# Substitutions in a nanobody against a *Bradyrhizobium* protein

A glutamate projects from a helix of the target, and in the starting model the nanobody's CDR2 loop holds it with side-chain and backbone hydrogen bonds. Beside it, CDR3 pairs with one of the target's strands, while CDR1 touches a neighbouring loop. The target is a dinitrogenase iron-molybdenum cofactor biosynthesis domain-containing protein from *Bradyrhizobium*, possibly a single domain of it.

Target sequence: MKIDSTTFGTITIDGKTYEHDVVVRLSGEIVKRKKKLSKKLHGTSHVLSEDEARFLFERGCDQVVIGSGQMGNVHLSPEAEAYFERKGCEVLLKPTPEAIQMFNRSRARRIGLFHVTC

Starting nanobody (VHH, 124 residues): QVQLQESGGGLVQAGDSLRLSCAASGRIFNIAEMGWFRQAPGKEREFVAGITWAGGRTHYADFVKGRFTISRDNVKNTVYLQMNSLKPEDTAVYYCAARDILSRNFDAERFDYWGQGTQVTVSS

In silico complex, binder last:
């Protein structure tokens, strides 16, 4: 699978354009980001909660690539950071245009979270 | 994009303490971890200590053996390295570094931003 491009508000993956934040699972399945898991705890989807980190993580994941938006607004809460460390999962946090390049280059078992709105 | 400015280096005697500071400025929003490396003459740059931005979790090289403590001040966007019980072998240029990843790999190439370095010299 290949992440083709991103614009403000969109991401194109395997020729299909999404107009919302997405999660790319280990299998390559594309699902919608569950922003509410972070909004409930932190009042914003720009601070990734522990609950959202648990939703993202899958057994066998070596790496989570986080596209933090065009402006780089998304970051980890302390609890999400601790969660990924306990799981031994490397976290790559970059603005979304750079994050998609890192995701495509990676040979690790990786999951993607790509913030594209805002 | 991210600028790092070290301070606090100098000449001290063995057994003394010294505190290094590193102020971060610019687009620090994406920083996941900051830390310290050192490089002695003729040697490769080596990891000393790191602290994660969000949770303040710390990591230390084995040679530190509890003598150094890394800490941070999120209001000032500054990271400190408290160096106690200094030894002549601690003589090096100390570099502040930062990265946009969380990883247990502390090789220097895994760090994106670097300060200019501050000299620490420990005489016997």
């Amino acid at each position: 699978m290949k992440i083709d491009s991103t614009t403000f508000g969109t991401i194109t993956i395997d020729g299909k354009t999404y107009e919302h934040d997405v999660v790319v699972r280990l299998s390559g399945e594309i699902v919608k980001r569950k922003k509410k898991l972070s909004k409930k705890l932190h009042g914003t989807s720009h601070v990734l909660s522990e609950d959202e980190a648990r939703f993202l993580f899958e057994r066998g994941c070596d790496q989570v690539v986080i596209g933090s938006g065009q402006m780089g607004n998304v970051h980890l809460s302390p609890e999400a950071e601790a969660y990924f460390e306990r799981k031994g999962c490397e976290v790559l946090l970059k603005p979304t245009p750079e994050a998609i390049q890192m995701f495509n280059r990676s040979r690790a078992r990786r999951i993607g979270l790509f913030h594209v709105t805002c | 994009q991210v600028q790092l400015q070290e301070s606090g280096g100098g000449l001290v005697q063995a057994g003394d303490s010294l505190r290094l500071s590193c102020a971060a400025s610019g687009r620090i929003f994406n920083i996941a971890e900051m830390g310290w490396f050192r490089q002695a003459p003729g040697k490769e740059r080596e990891f000393v200590a790191g602290i994660t931005w969000a949770g303040g979790r710390t990591h230390y090289a084995d040679f530190v053996k509890g003598r150094f403590t890394i800490s941070r001040d999120n209001v000032k966007n500054t990271v400190y390295l408290q160096m106690n019980s200094l030894k002549p072998e601690d003589t090096a240029v100390y570099y502040c570094a930062a990265r946009d990843i969380l990883s247990r790999n502390f090789d220097a190439e895994r760090f994106d931003y670097w300060g200019q370095g501050t000299q620490v010299t420990v005489s016997s």

All structures and binding outcomes here were computed, with no measured affinities to support them. Residues are numbered sequentially along each chain, without an antibody numbering scheme. Each design was made from, and compared with, the best design so far, called the parent. Substitutions always refer to the nanobody.

## Design 1: H59R

H59 in CDR2, which hydrogen-bonded to the target's E85, was replaced by arginine. The substitution was predicted to be severely damaging, and the starting design remained the parent. The variant could not be placed reliably on the target, so its contacts offered no explanation. Arginine looks like a natural partner for glutamate, but the nanobody's R57 already paired with E85, and another long cation may have crowded it.

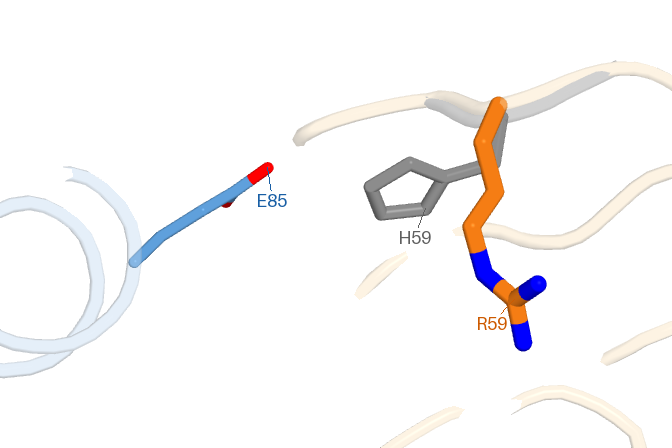
H59R laid onto the parent's pose near target E85, with the old side chain gray, the new one orange and the target blue. These views use one predicted model apiece and draw its polar contacts as dashes; a bond that most other predictions lack is treated as absent in the text.

## Design 2: D100E

In CDR3, D100 formed a salt bridge with target K94 and a backbone-to-backbone hydrogen bond with target L93. Lengthening it to glutamate was predicted to be neutral, and the change was not kept. The salt bridge survived, but the backbone bond disappeared, as did the bond from nanobody N30 to target S68. A new contact between nanobody R104 and target G88 may have partly offset these losses.

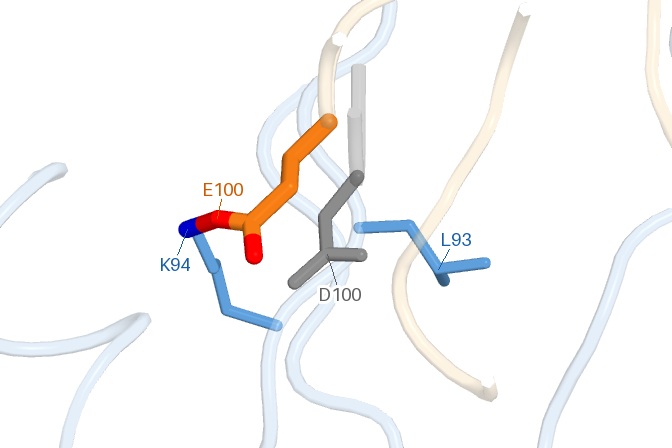
D100E beside target L93 and K94.

## Design 3: S103I

Isoleucine replaced S103, a CDR3 residue that lay against target E90 and hydrogen-bonded to it. This was predicted to be damaging, so serine stayed. I103 still touched E90, but the hydrogen bond was gone, along with the salt bridge from nanobody R110 to E90. The target's carboxylate had probably traded useful polar partners for a hydrocarbon neighbour.

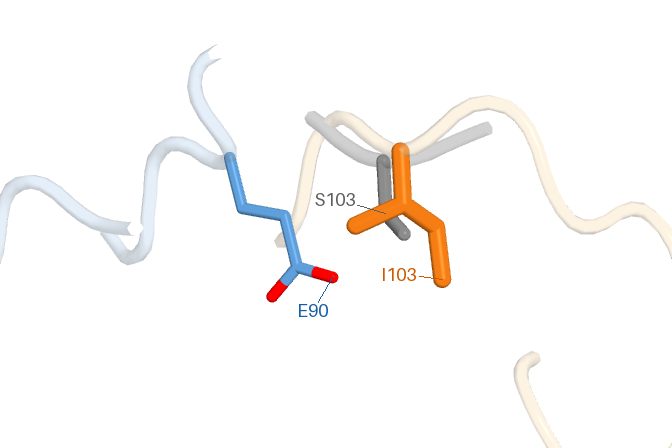
S103I next to target E90.

## Design 4: D100S

D100, with its salt bridge to target K94 and backbone bond to target L93, was this time shortened to serine. The substitution was predicted to be advantageous, and this design became the parent. S100 preserved the backbone bond and still rested against K94, with a hydrogen bond in place of the salt bridge. Exposed ion pairs often contribute little, because both charges must shed water, so a small neutral residue may have fitted here at lower cost.

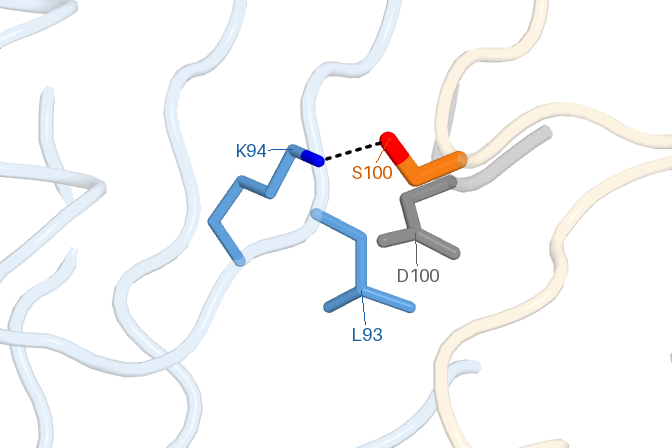
D100S with target L93 and K94.

## Design 5: R104K

R104 in CDR3 donated a hydrogen bond to the backbone of target E85. Lysine in its place was predicted to be tolerated, without a gain, and the parent was retained. K104 touched E85 but no longer formed that bond, suggesting that the bond was worth little.

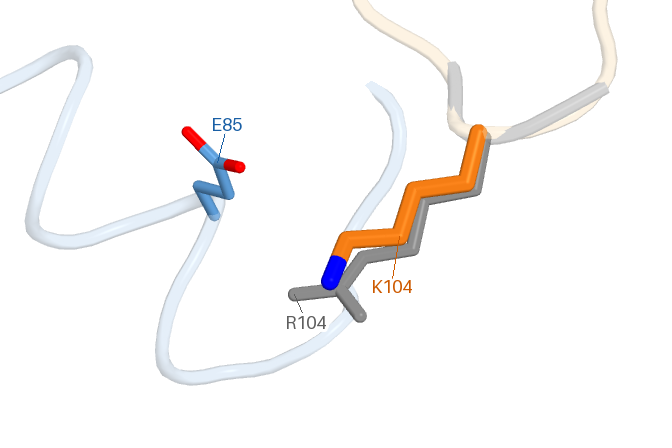
R104K near target E85.

## Design 6: R27K

The same exchange was made at R27 in CDR1, which had no persistent contact with the target. Predicted binding was essentially unchanged, and arginine stayed. Lysine found no lasting partner either, consistent with a conservative substitution outside the interface.

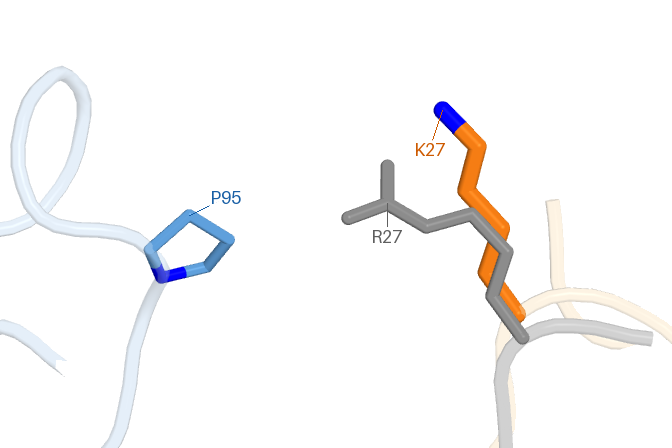
R27K shown with target P95.

## Design 7: L102F

L102 in CDR3 nestled against target E81 and V91, and its backbone hydrogen-bonded to that of V91. Phenylalanine here was predicted to be damaging and was not carried forward. F102 made the same contacts, so these did not explain the result. Possibly the rigid ring fitted the space between helix and strand less well than leucine did.

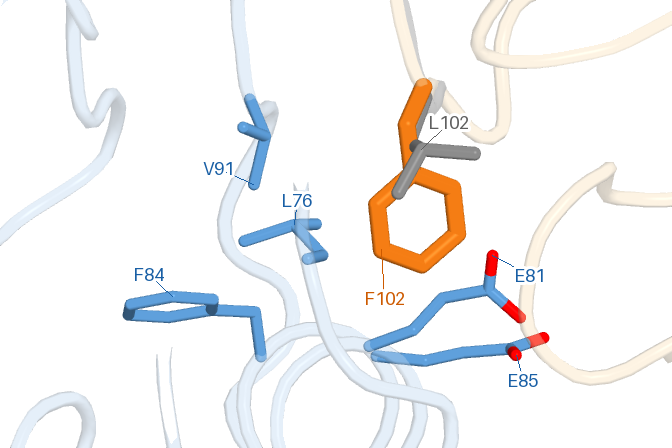
L102F among target L76, E81, F84, E85 and V91.

## Design 8: A54L

Leucine was introduced at A54 in CDR2, whose backbone hydrogen-bonded to target E81. The predicted effect was damaging, leaving the parent unchanged. L54 reached target H75, but its backbone bond to E81 was lost, and nanobody R57 no longer lay closely against target E85. The extra bulk probably shifted CDR2 from its seat on the helix.

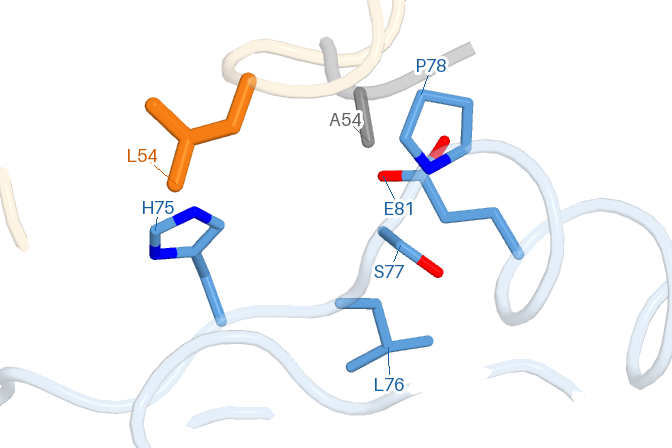
A54L with target H75, L76, S77, P78 and E81.

## Design 9: A32L

A32 in CDR1, which only grazed target E81, was also enlarged to leucine. This was predicted to be advantageous, making D100S/A32L the parent. L32 reached the target's L76, V91 and L93, and nanobody N30 gained contact with L93, although S100 lost its hydrogen bond to target K94. Alanine had apparently left room over a hydrophobic patch, and burying that surface likely outweighed the lost bond.

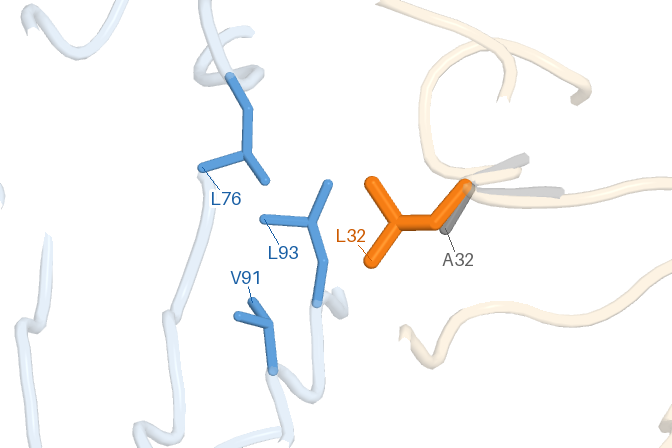
A32L beside target L76, V91 and L93.

## Design 10: N30D

In the parent, N30 of CDR1 hydrogen-bonded to target S68 and the backbone of target G72, and touched target L93. Aspartate was predicted to be tolerated but no better, so it was not adopted. D30 gave up those contacts and rested against target P95, near the like charge of target E98. Meanwhile, nanobody Y113 gained a hydrogen bond to target K94. The new contacts may have balanced what otherwise looked like an unfavorable exchange.

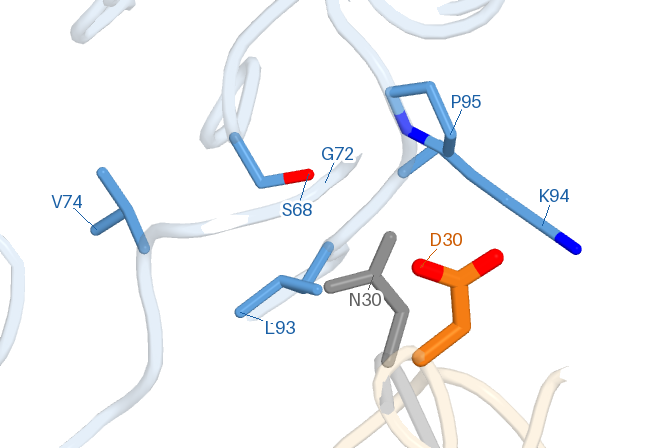
N30D among target S68, G72, V74, L93, K94 and P95.

## Design 11: I101V

I101 in CDR3 made only glancing contact with target V91 and L92. Trimming it to valine was predicted to be neutral, and the parent stood. V101 brushed the same residues just as lightly, so the deleted methyl group had probably contributed little.

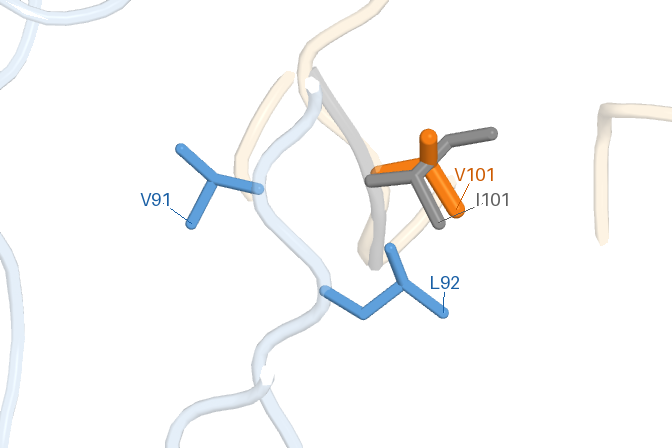
I101V next to target V91 and L92.

## Design 12: S100V

Valine replaced S100, which lay against target K94 and shared a backbone bond with target L93. The substitution was predicted to be damaging, and serine was kept. V100 held those contacts, but nanobody N30 lost its bond to the backbone of target G72. Unlike aspartate, glutamate and serine, valine is nonpolar and branches close to the backbone, and either property may have disturbed the fit nearby.

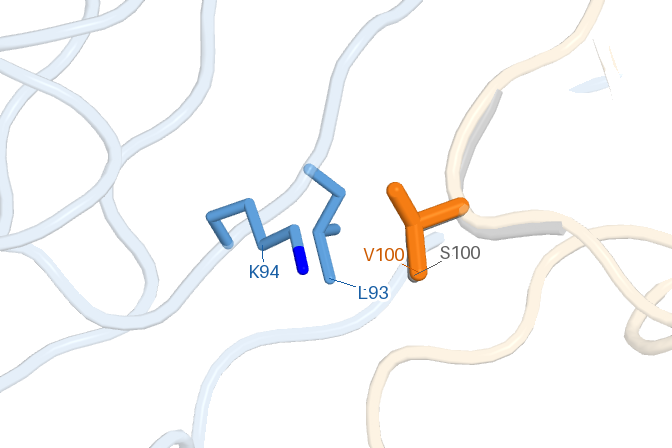
S100V with target L93 and K94.

## Design 13: R104N

R104, still hydrogen-bonded to the backbone of target E85, became the shorter, uncharged asparagine. The change was predicted to be tolerated, with no advantage, and was set aside. N104 had no stable contact with the target. Together with the lysine variant, this suggested that neither charge nor reach mattered much here.

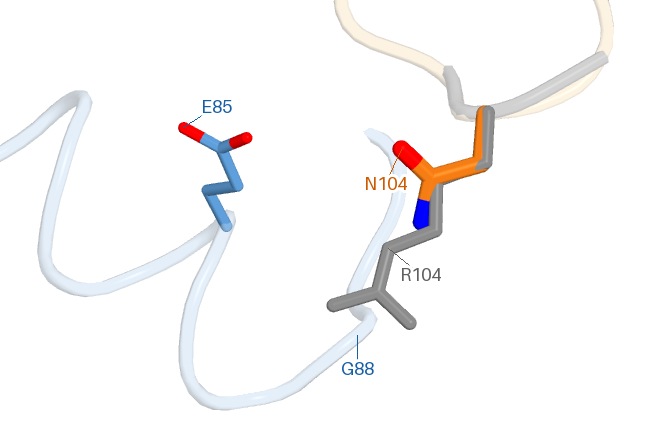
R104N near target E85 and G88.

## Design 14: F29W

F29 in CDR1 rested on the target's loop at M71 and G72. Its enlargement to tryptophan was predicted to be severely damaging, so phenylalanine remained. No dependable model of the complex emerged, leaving the cause uncertain. The larger indole may have been unable to sit so close to the target's backbone.

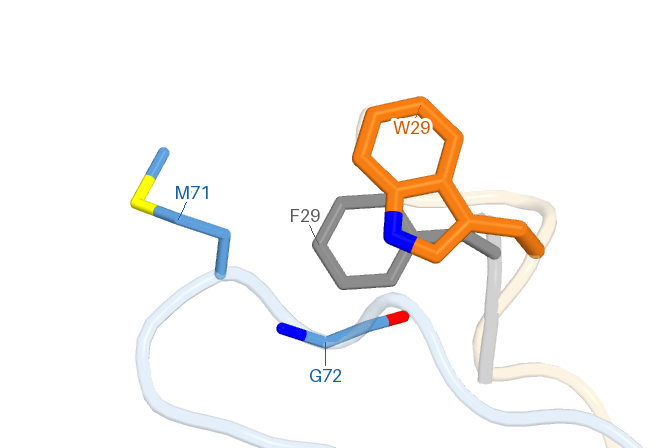
F29W laid onto the parent's pose beside target M71 and G72.

## Design 15: A54L

A54L recurred, now in the parent carrying L32, where A54 touched target P78 and kept its backbone bond to target E81. Leucine was again predicted to be damaging and was dropped. It contacted target L76 and P78, but the bond to E81 vanished. Losing that bond in both backgrounds supported the inference that this turn needed a small residue.

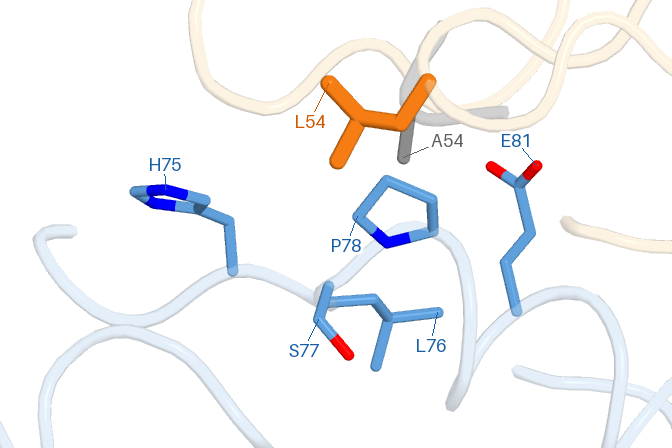
A54L among target H75, L76, S77, P78 and E81.

## Design 16: I101L

I101, still only skimming target V91 and L92, was exchanged for its isomer leucine. The substitution was predicted to be advantageous and was carried forward. L101 settled against target E90 and L92. Isoleucine and valine both branch at the first side-chain carbon, whereas leucine branches one carbon farther out, which probably brought its bulk within reach of the strand.

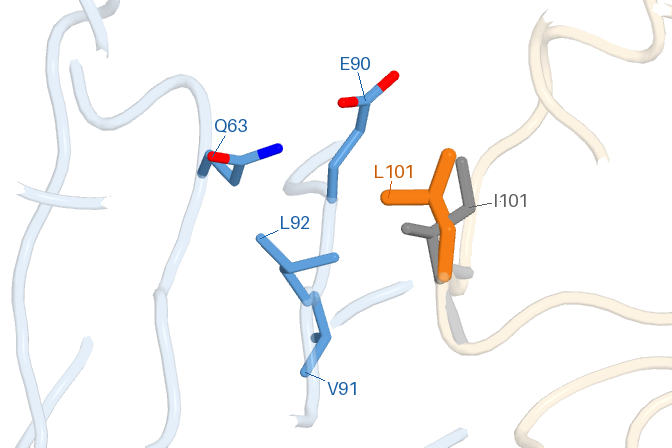
I101L with target Q63, E90, V91 and L92.

## What this target wants from a binder

The best design was A32L/D100S/I101L. Its predicted binding was far better than that of the starting nanobody, and its interface was modelled with confidence.

Final sequence: QVQLQESGGGLVQAGDSLRLSCAASGRIFNILEMGWFRQAPGKEREFVAGITWAGGRTHYADFVKGRFTISRDNVKNTVYLQMNSLKPEDTAVYYCAARSLLSRNFDAERFDYWGQGTQVTVSS

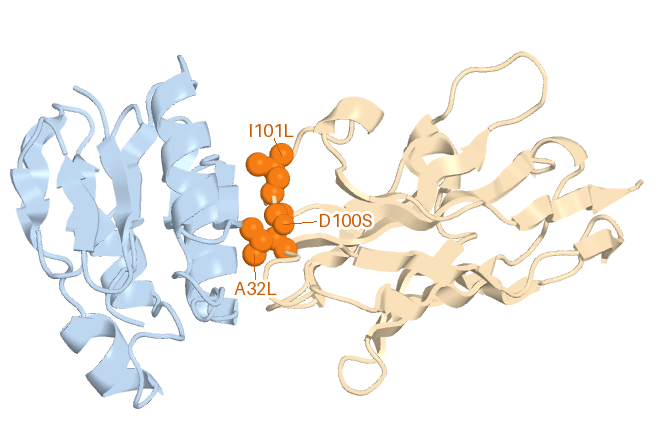
The final complex, with the target pale blue, the nanobody pale orange and the side chains of A32L/D100S/I101L as orange spheres.

The predictions favor a CDR3 that runs along the target's strand, with backbone bonds from binder positions 100 and 102 to target L93 and V91. They favor small, neutral serine at 100 over an acid or valine, and leucine at both 101 and 102. Target E90 appears best served by polar partners, here binder S103 and R110. In CDR1, leucine at 32 covers the target's hydrophobic patch of L76, V91 and L93, while phenylalanine at 29 suits the loop around target G72.

On the helix, the predictions favor a compact CDR2, with binder T52, A54 and G55 hydrogen-bonding to target E81 and binder R57 pairing with target E85. The roles of T52, G55, R57 and R110 rest on modelled contacts alone, since none was substituted. Binder positions 27, 30 and 104 accepted the replacements tried, without predicted benefit.

The predictions weigh most heavily against tryptophan at 29 and arginine at 59, and also against leucine at 54, phenylalanine at 102 and isoleucine at 103. They favor added hydrophobic bulk where a side chain falls short of nonpolar target surface, provided the hydrogen bonds around the target's glutamates stay intact.